Biochemist: The target is a BLUF domain-containing protein from Sphingomonadaceae.

Target sequence: MSNEMISSISYISTARAGLTDADFQAILEEASKRNETLGLTGLLTFNGLNFMQTLEGSKKSVGECIRLIEADRRHDGLVFFDRREIKHREFPDWRMAGIMVGQDRQHGKAQLDEILSAAEIAPETRKHFESFQSFGTPAQ

Starting minibinder: MSEKAESFKILVDAVEEAIAKIDDDEPVSLTVETPEGEMKIKNLTKKQLKRILKFLKDIYEYYLSLE

Backbone model:
Amino acid sequence: MSNEMISSISYISTARAGLTDADFQAILEEASKRNETLGLTGLLTFNGLNFMQTLEGSKKSVGECIRLIEADRRHDGLVFFDRREIKHREFPDWRMAGIMVGQDRQHGKAQLDEILSAAEIAPETRKHFESFQSFGTPAQ
Amino acid sequence: MSEKAESFKILVDAVEEAIAKIDDDEPVSLTVETPEGEMKIKNLTKKQLKRILKFLKDIYEYYLSLE
Repeated sequence: MSNEMISSISYISTARAGLTDADFQAILEEASKRNETLGLTGLLTFNGLNFMQTLEGSKKSVGECIRLIEADRRHDGLVFFDRREIKHREFPDWRMAGIMVGQDRQHGKAQLDEILSAAEIAPETRKHFESFQSFGTPAQ
Repeated sequence: MSEKAESFKILVDAVEEAIAKIDDDEPVSLTVETPEGEMKIKNLTKKQLKRILKFLKDIYEYYLSLE
């Protein structure tokens, strides 16, 4: 068996104007199918204005997914702010967890807190999502 | 300063500089060179850059606190 490390990447981006909760659910369904095929796991969060995602898997699969993410017209302003090589998946049970967070989304907050409490989650990864959750929700 | 903290400082500083130069609502793009590689941020307005900046600063402060 190969002793290869797992590639992990994280990004924040800006959703296109007018993207709805239903649009997010569609994105999540597409990502889940793709991730199952590519052997990827991760967590995608959306707060009404921004996406943040951590994605992990083989270097090849992560590279392919990055290309698809960069071409996706449902967001712009991609900032890949973290790239790590890790020995064990941080999200082993999550082919693509998707969580909507922010003001008036207390269920999403509780679900995110539960996922982030797992021992597999590095302190850096936990901080990234906590920062995303705390920097605010768009007023609506 | 760790390489991660240095990369975030460079990114934060570049975004702040770009924001200071923008006078209108037209989207801009910028390219930032960090120790971890080149990053291109495309098609964001000043308001959207300010949102991203808040996020980046919070993470920068985290990495700085580890030193």

Structural biologist: All the structures and binding effects here come from computation, not measurement.

Biochemist: What does L44E+D58Q+Y63I in the binder do to complex formation?

Structural biologist: It is predicted to be strongly disfavoured. On the binder's second strand, E44 trades leucine's packing against target T14 for a hydrogen bond. On its second helix, Q58 loses the salt bridge to target K127, and I63 abandons target E124 and H128. Any of these could contribute, and the starting design stays as the reference for comparison.

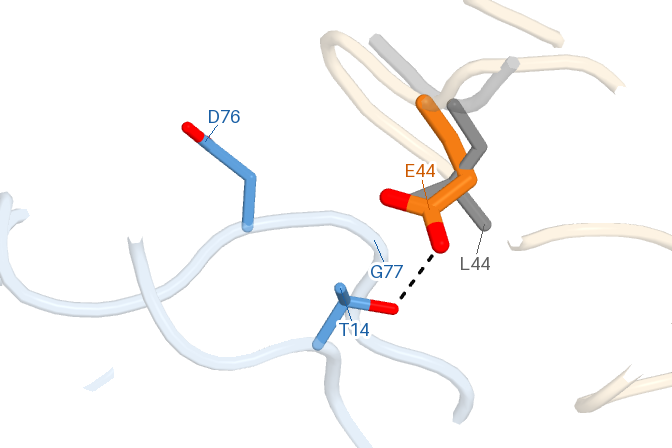
L44E near target T14, D76 and G77, with the old side chain gray, the new one orange and target residues blue. These views use one predicted model apiece and draw its polar contacts as dashes; the description keeps to bonds found in a majority of the models.

Biochemist: Does Q48F increase binding, decrease it or leave it unchanged?

Structural biologist: Predicted binding decreases. Both side chains rest against target T14 from the second helix, so the contacts don't explain the drop.

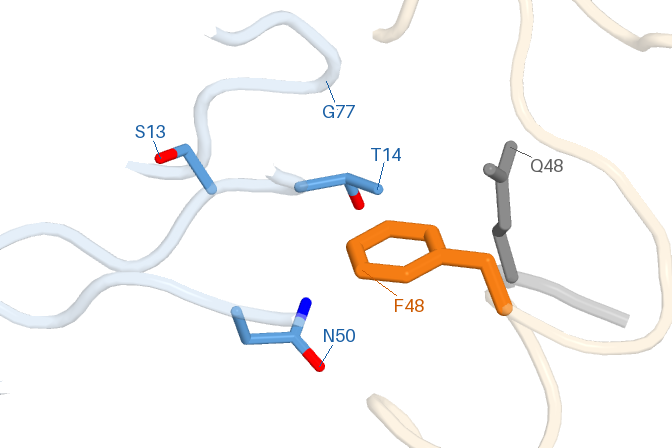
Q48F near target T14, N50 and G77.

Biochemist: Could R51Q give a tighter hold?

Structural biologist: No, a looser hold is expected. In that same helix, arginine lies against target L49 and F135 and hydrogen-bonds to N50. Glutamine only grazes L49 and F135, suggesting that a longer, positive side chain suits this spot.

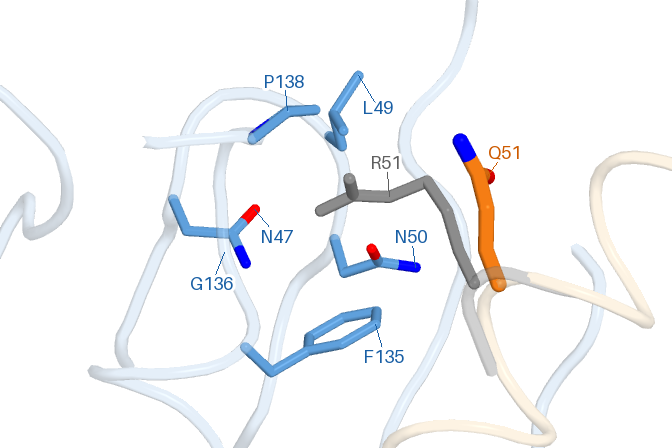
R51Q near target L49, N50 and F135.

Biochemist: How does F8T+R51K+F55Y affect complex formation?

Structural biologist: The prediction is strongly unfavourable. T8, in the first helix, gives up target F81, and K51 only brushes arginine's partners. F55, in the second helix, fills a largely hydrophobic pocket formed by target I12, M52, F81, S131, F132 and F135; tyrosine loses M52 and F81. The combined loss of nonpolar contact is a plausible cause.

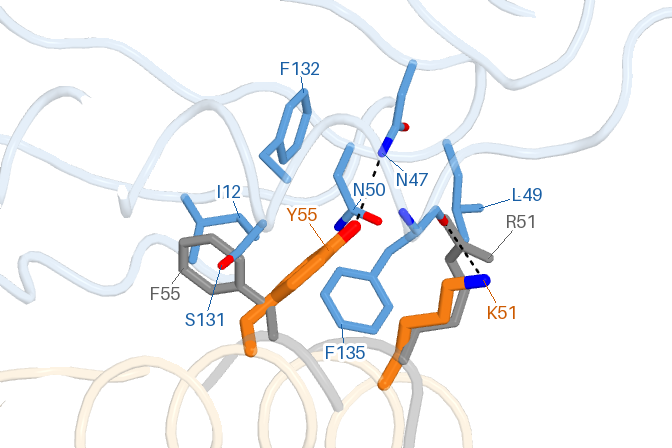
F55Y and R51K near target I12, L49, F132 and F135.

Biochemist: How would you classify binding with M39L+K42E+I59F?

Structural biologist: Greatly decreased, by prediction. On the second strand, L39 loses methionine's packing against target V79 and most of it against F80, while E42 keeps the backbone bond to target G77. In the second helix, F59 adds target M52 to F81 and H128, so an extra contact is no guarantee of improvement.

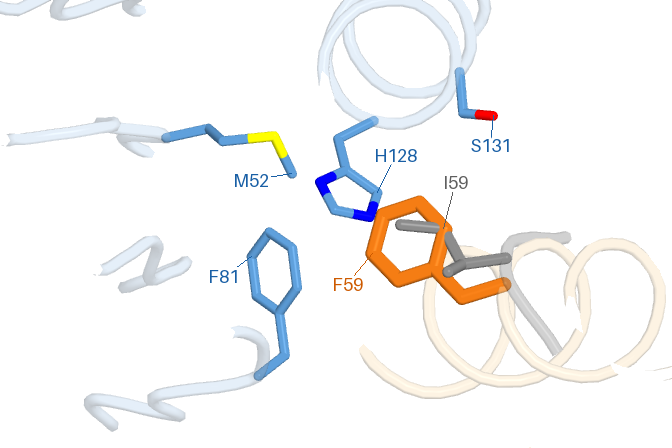
I59F near target M52, F81 and H128.

Biochemist: Would K42Q+R51K+F55H tighten the grip?

Structural biologist: No, the modelled grip is much looser. Q42 gains a hydrogen bond to target E70, while K51 retains only target F135. H55 hydrogen-bonds to target S131 but leaves I12, M52 and F81. A smaller, polar ring probably fills the pocket poorly, though its effect isn't isolated.

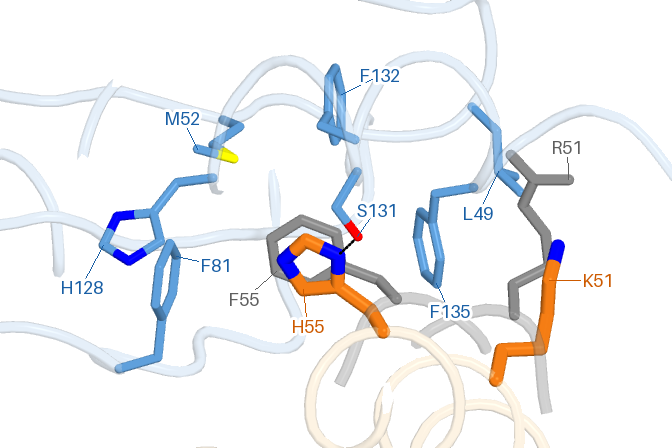
F55H and R51K near target M52, F81, S131 and F135.

Biochemist: What is the outlook for the complex with P27A+K42V+I59L?

Structural biologist: Its formation is predicted to be favoured, and this mutant becomes the reference. Position 27, on the first strand, has no lasting target contact either way. V42, a residue well suited to strands, packs against target L78 and shifts its backbone bond there from G77. L59 adds target K127, and binder L11 now meets target V79 and F81. The credit can't be divided among the replacements.

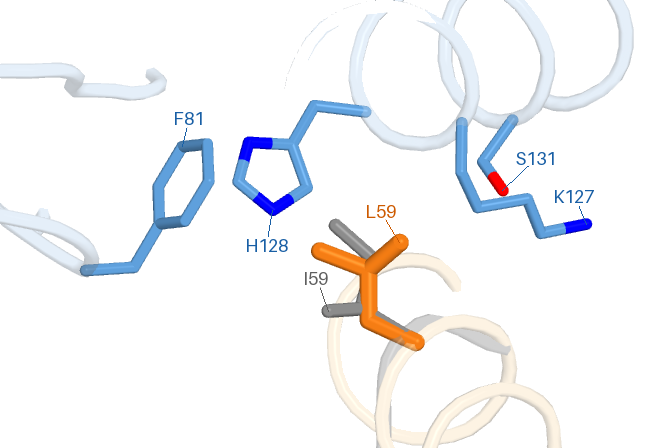
I59L near target F81, K127 and H128.

Biochemist: Is binding higher, lower or the same with L11R?

Structural biologist: It is computed to be lower. Arginine swaps that first-helix packing against target V79 and F81 for a hydrogen bond to the F81 backbone, and binder F8 loses F81 too. This patch seems to prefer nonpolar cover.

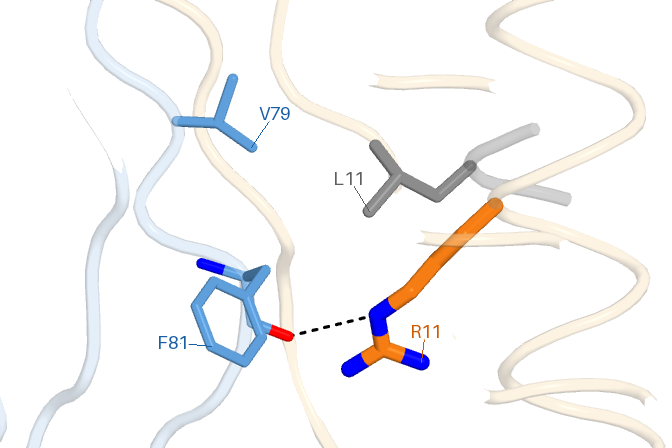
L11R near target V79 and F81.

Biochemist: Could K4G+K54Y+F55N hold the target more firmly?

Structural biologist: No, the predicted hold is far weaker, with no reliable arrangement of the complex. In the reference, first-helix K4 pairs with target D82, second-helix K54 touches target F135, and F55 fills the pocket. Losing that ring is a likely contributor, but the new contacts are unknown.

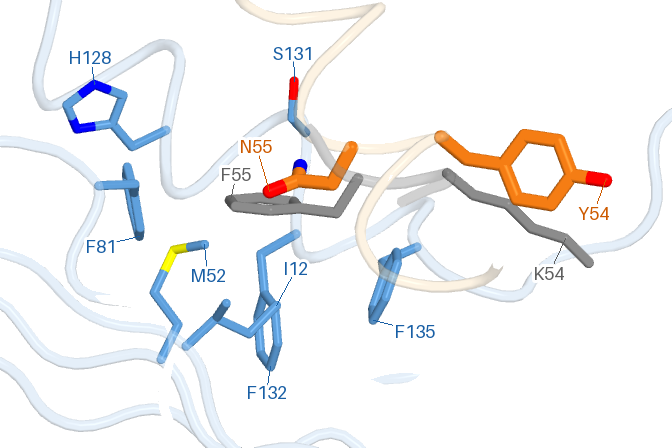
F55N and K54Y near target I12, F81, F132 and F135.

Biochemist: What happens to complex formation with I52W?

Structural biologist: It is expected to be strongly disfavoured. From the second helix, isoleucine fits against target I12 and V79. Tryptophan exchanges V79 for S13, and binder L11 loses its packing, which suggests the large ring forces the surfaces out of alignment.

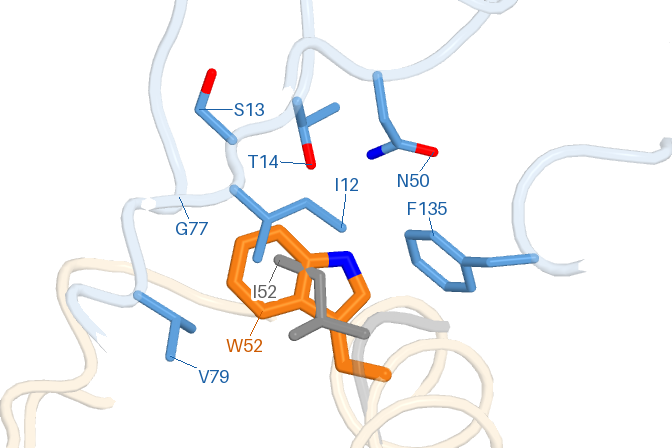
I52W near target I12, S13 and V79.

Biochemist: Which way does binding move with K40A+V42K+D58G?

Structural biologist: Down, in the prediction. On the second strand, A40 keeps its backbone bond to target F80 but loses the salt bridge to E70. K42 takes over that bridge while giving up packing on target L78. G58 loses target K127 and S131, and glycine also tends to destabilise helices.

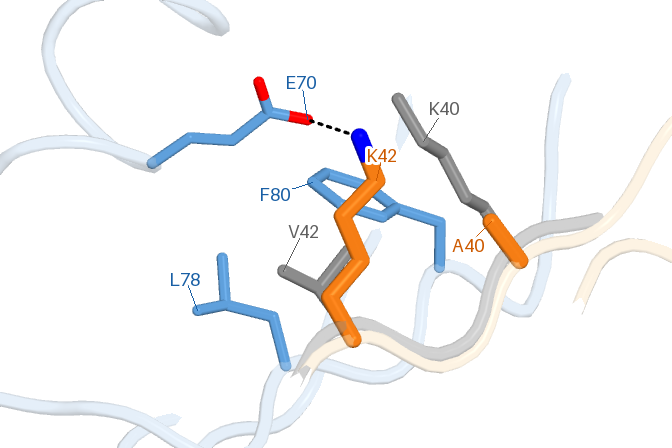
V42K and K40A near target E70, L78 and F80.

Biochemist: Does M39E+F55Y+Y62N make for a tighter hold?

Structural biologist: No, a much looser one is predicted. E39 puts a charge against target F80 and F81. Y55 hydrogen-bonds to the target H128 backbone but loses M52, and second-helix N62 keeps target K127 while bonding to S131. The new polar contacts apparently don't compensate for a disturbed fit, with binder L11 and V42 also losing packing.

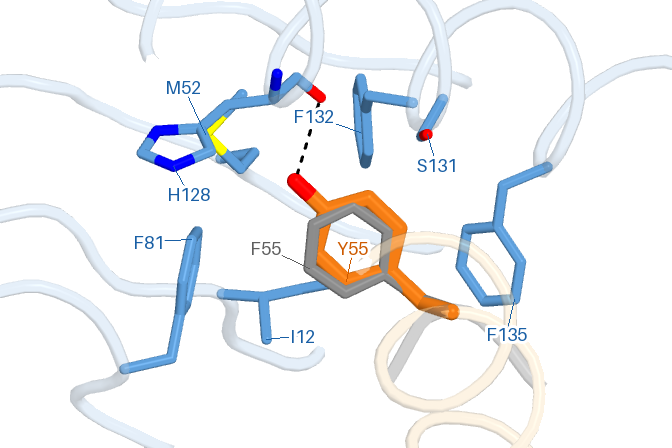
F55Y near target M52, F81 and H128.

Biochemist: How does the complex fare with N43Y?

Structural biologist: Its formation is strongly disfavoured in the model. On the second strand, asparagine hydrogen-bonds to the backbone of target D76. Tyrosine merely skims D76 and G77, and binder Q48 loses its own bond to D76. A compact polar side chain seems to fit best here.

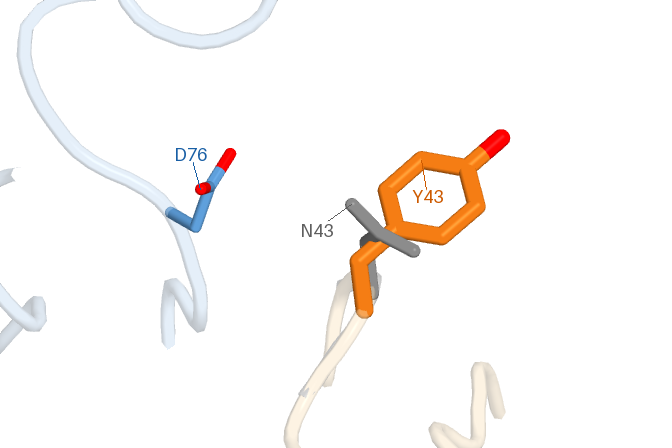
N43Y near target D76.

Biochemist: How do you classify binding for E3K+R51K+D58E?

Structural biologist: Increased, according to the prediction, so this is the new reference. Position 3, in the first helix, stays clear of the target. K51 keeps only target F135, and E58 preserves the links to target K127 and S131. Binder M39 gains packing against target F80 and R83, and Y63 against H128. Glutamate favours helices more than aspartate does, which may help, but no single replacement can be credited.

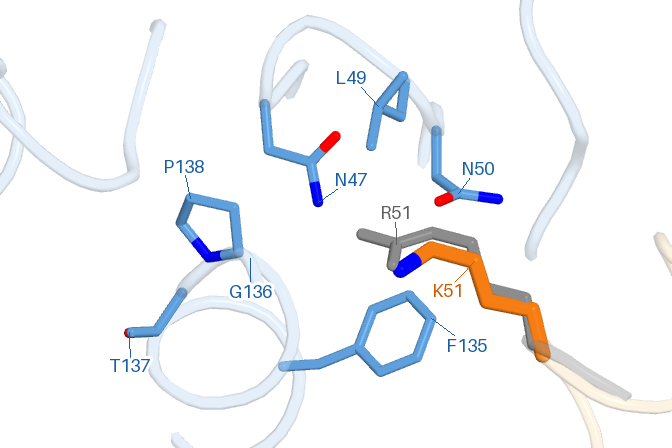
R51K near target L49, N50 and F135.

Biochemist: Could L59Y strengthen the hold?

Structural biologist: No, the expected hold is weaker. Tyrosine keeps target F81, K127 and H128 and adds a hydrogen bond to H128. However, binder K4 switches from target D82 to E124, and L11 loses target V79. The larger ring may displace the first helix.

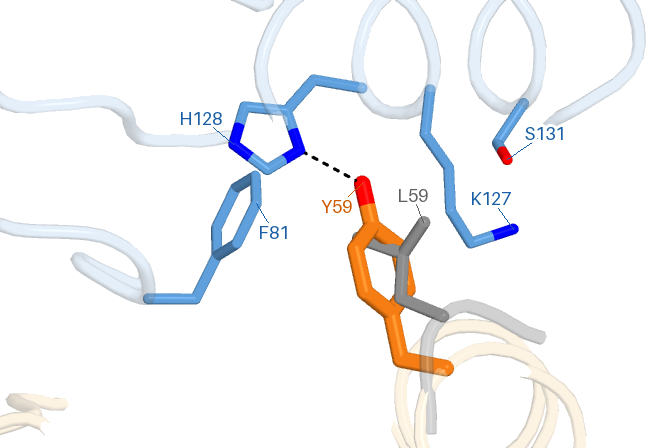
L59Y near target F81, K127 and H128.

Biochemist: What do you expect for complex formation with L44A?

Structural biologist: It is predicted to be favoured, and the reference now takes on A44. Alanine gives up target L78 but still touches G77. Binder V42 and N43 both gain backbone hydrogen bonds to G77, although N43 loses its bond to the D76 backbone. The small side chain probably lets the strands pair more closely.

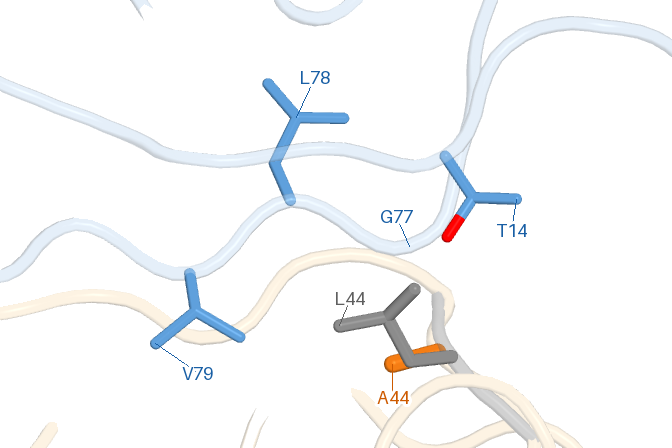
L44A near target G77 and L78.

Biochemist: Does binding rise, fall or hold steady with K40M+I41F+Y63R?

Structural biologist: Computed binding falls. M40 keeps target F80 but cannot form the salt bridge to E70. Its strand neighbour F41 meets target V79 as isoleucine does, and R63 keeps the hydrogen bond to target H128 without tyrosine's packing there. Those losses may add up.

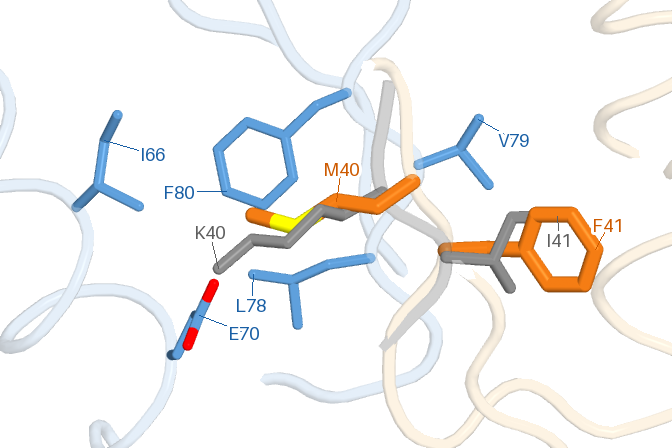
K40M and I41F near target E70, V79 and F80.

Biochemist: Would L11A+E58R+L59D grip more tightly?

Structural biologist: No, the predicted grip is far looser, and no dependable bound structure emerges. Judging from the reference, A11 would offer less to target V79 and F81, R58 would face the like charge of target K127, and D59 would replace leucine with a charge beside F81.

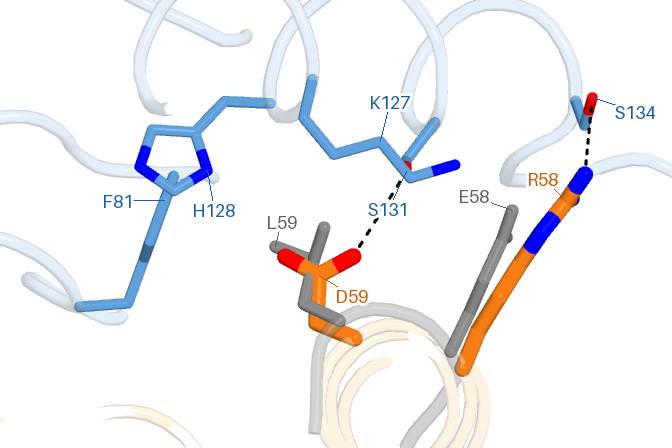
L59D and E58R near target F81, K127 and H128.

Biochemist: What is the effect of N43Q+Q48S+F55V on complex formation?

Structural biologist: The prediction goes strongly against it. Q43 keeps its backbone bond to target G77 but loses D76, and S48 trades packing for a hydrogen bond to target T14. V55 reaches only target I12 and F135, probably leaving much of the pocket empty.

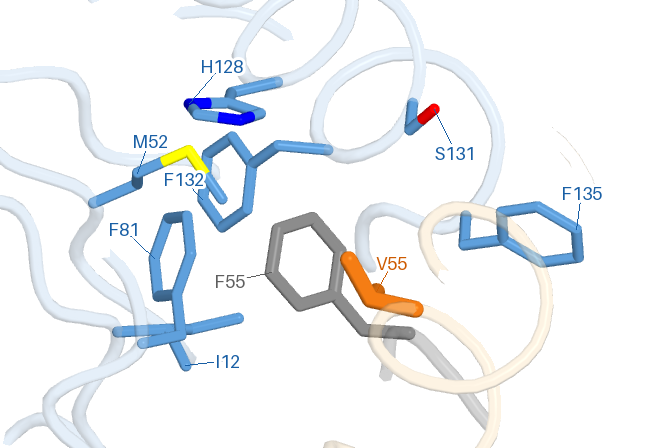
F55V near target I12, F81, F132 and F135.

Biochemist: Which design is best overall?

Structural biologist: The one carrying E3K+P27A+K42V+L44A+R51K+D58E+I59L. It is predicted to bind far better than the start, with a confidently modelled interface.

Final sequence: MSKKAESFKILVDAVEEAIAKIDDDEAVSLTVETPEGEMKIVNATKKQLKKILKFLKELYEYYLSLE

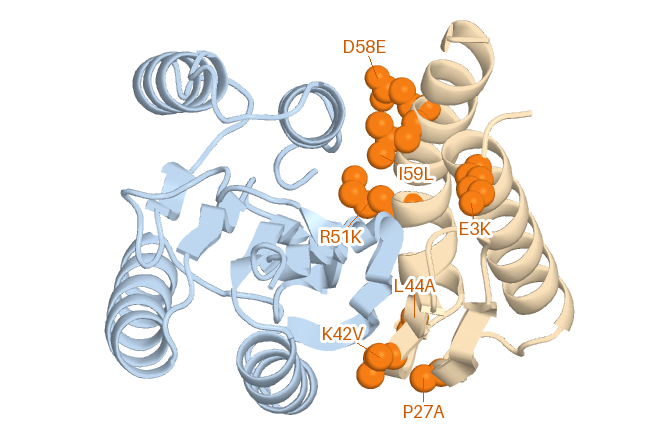
The whole final complex, with the target pale blue, the binder pale orange and side chains that differ from the start as orange spheres.

Biochemist: So what does this target want from a binder?

Structural biologist: The predictions favour a strand paired with target G77, L78 and F80, beside a helix that covers the hydrophobic pocket. Along the binder's strand, they favour nonpolar M39, I41 and V42, a positive K40 for target E70, a compact polar N43 for target D76, and a small residue at 44.

In the helices, they favour phenylalanine at 55, medium aliphatic side chains at 11, 52 and 59, and F8 against target F81. Around that core, the preferred design has lysine or arginine at 51 against target F135, an acid at 58 for target K127, and Y63 against target H128.

They argue against bulky rings at 43, 48, 52 and 59, arginine at 11, glutamine at 51, and trading nonpolar packing for an extra hydrogen bond. Every mutant that replaces F55 is predicted to bind far worse, although each carries other replacements too.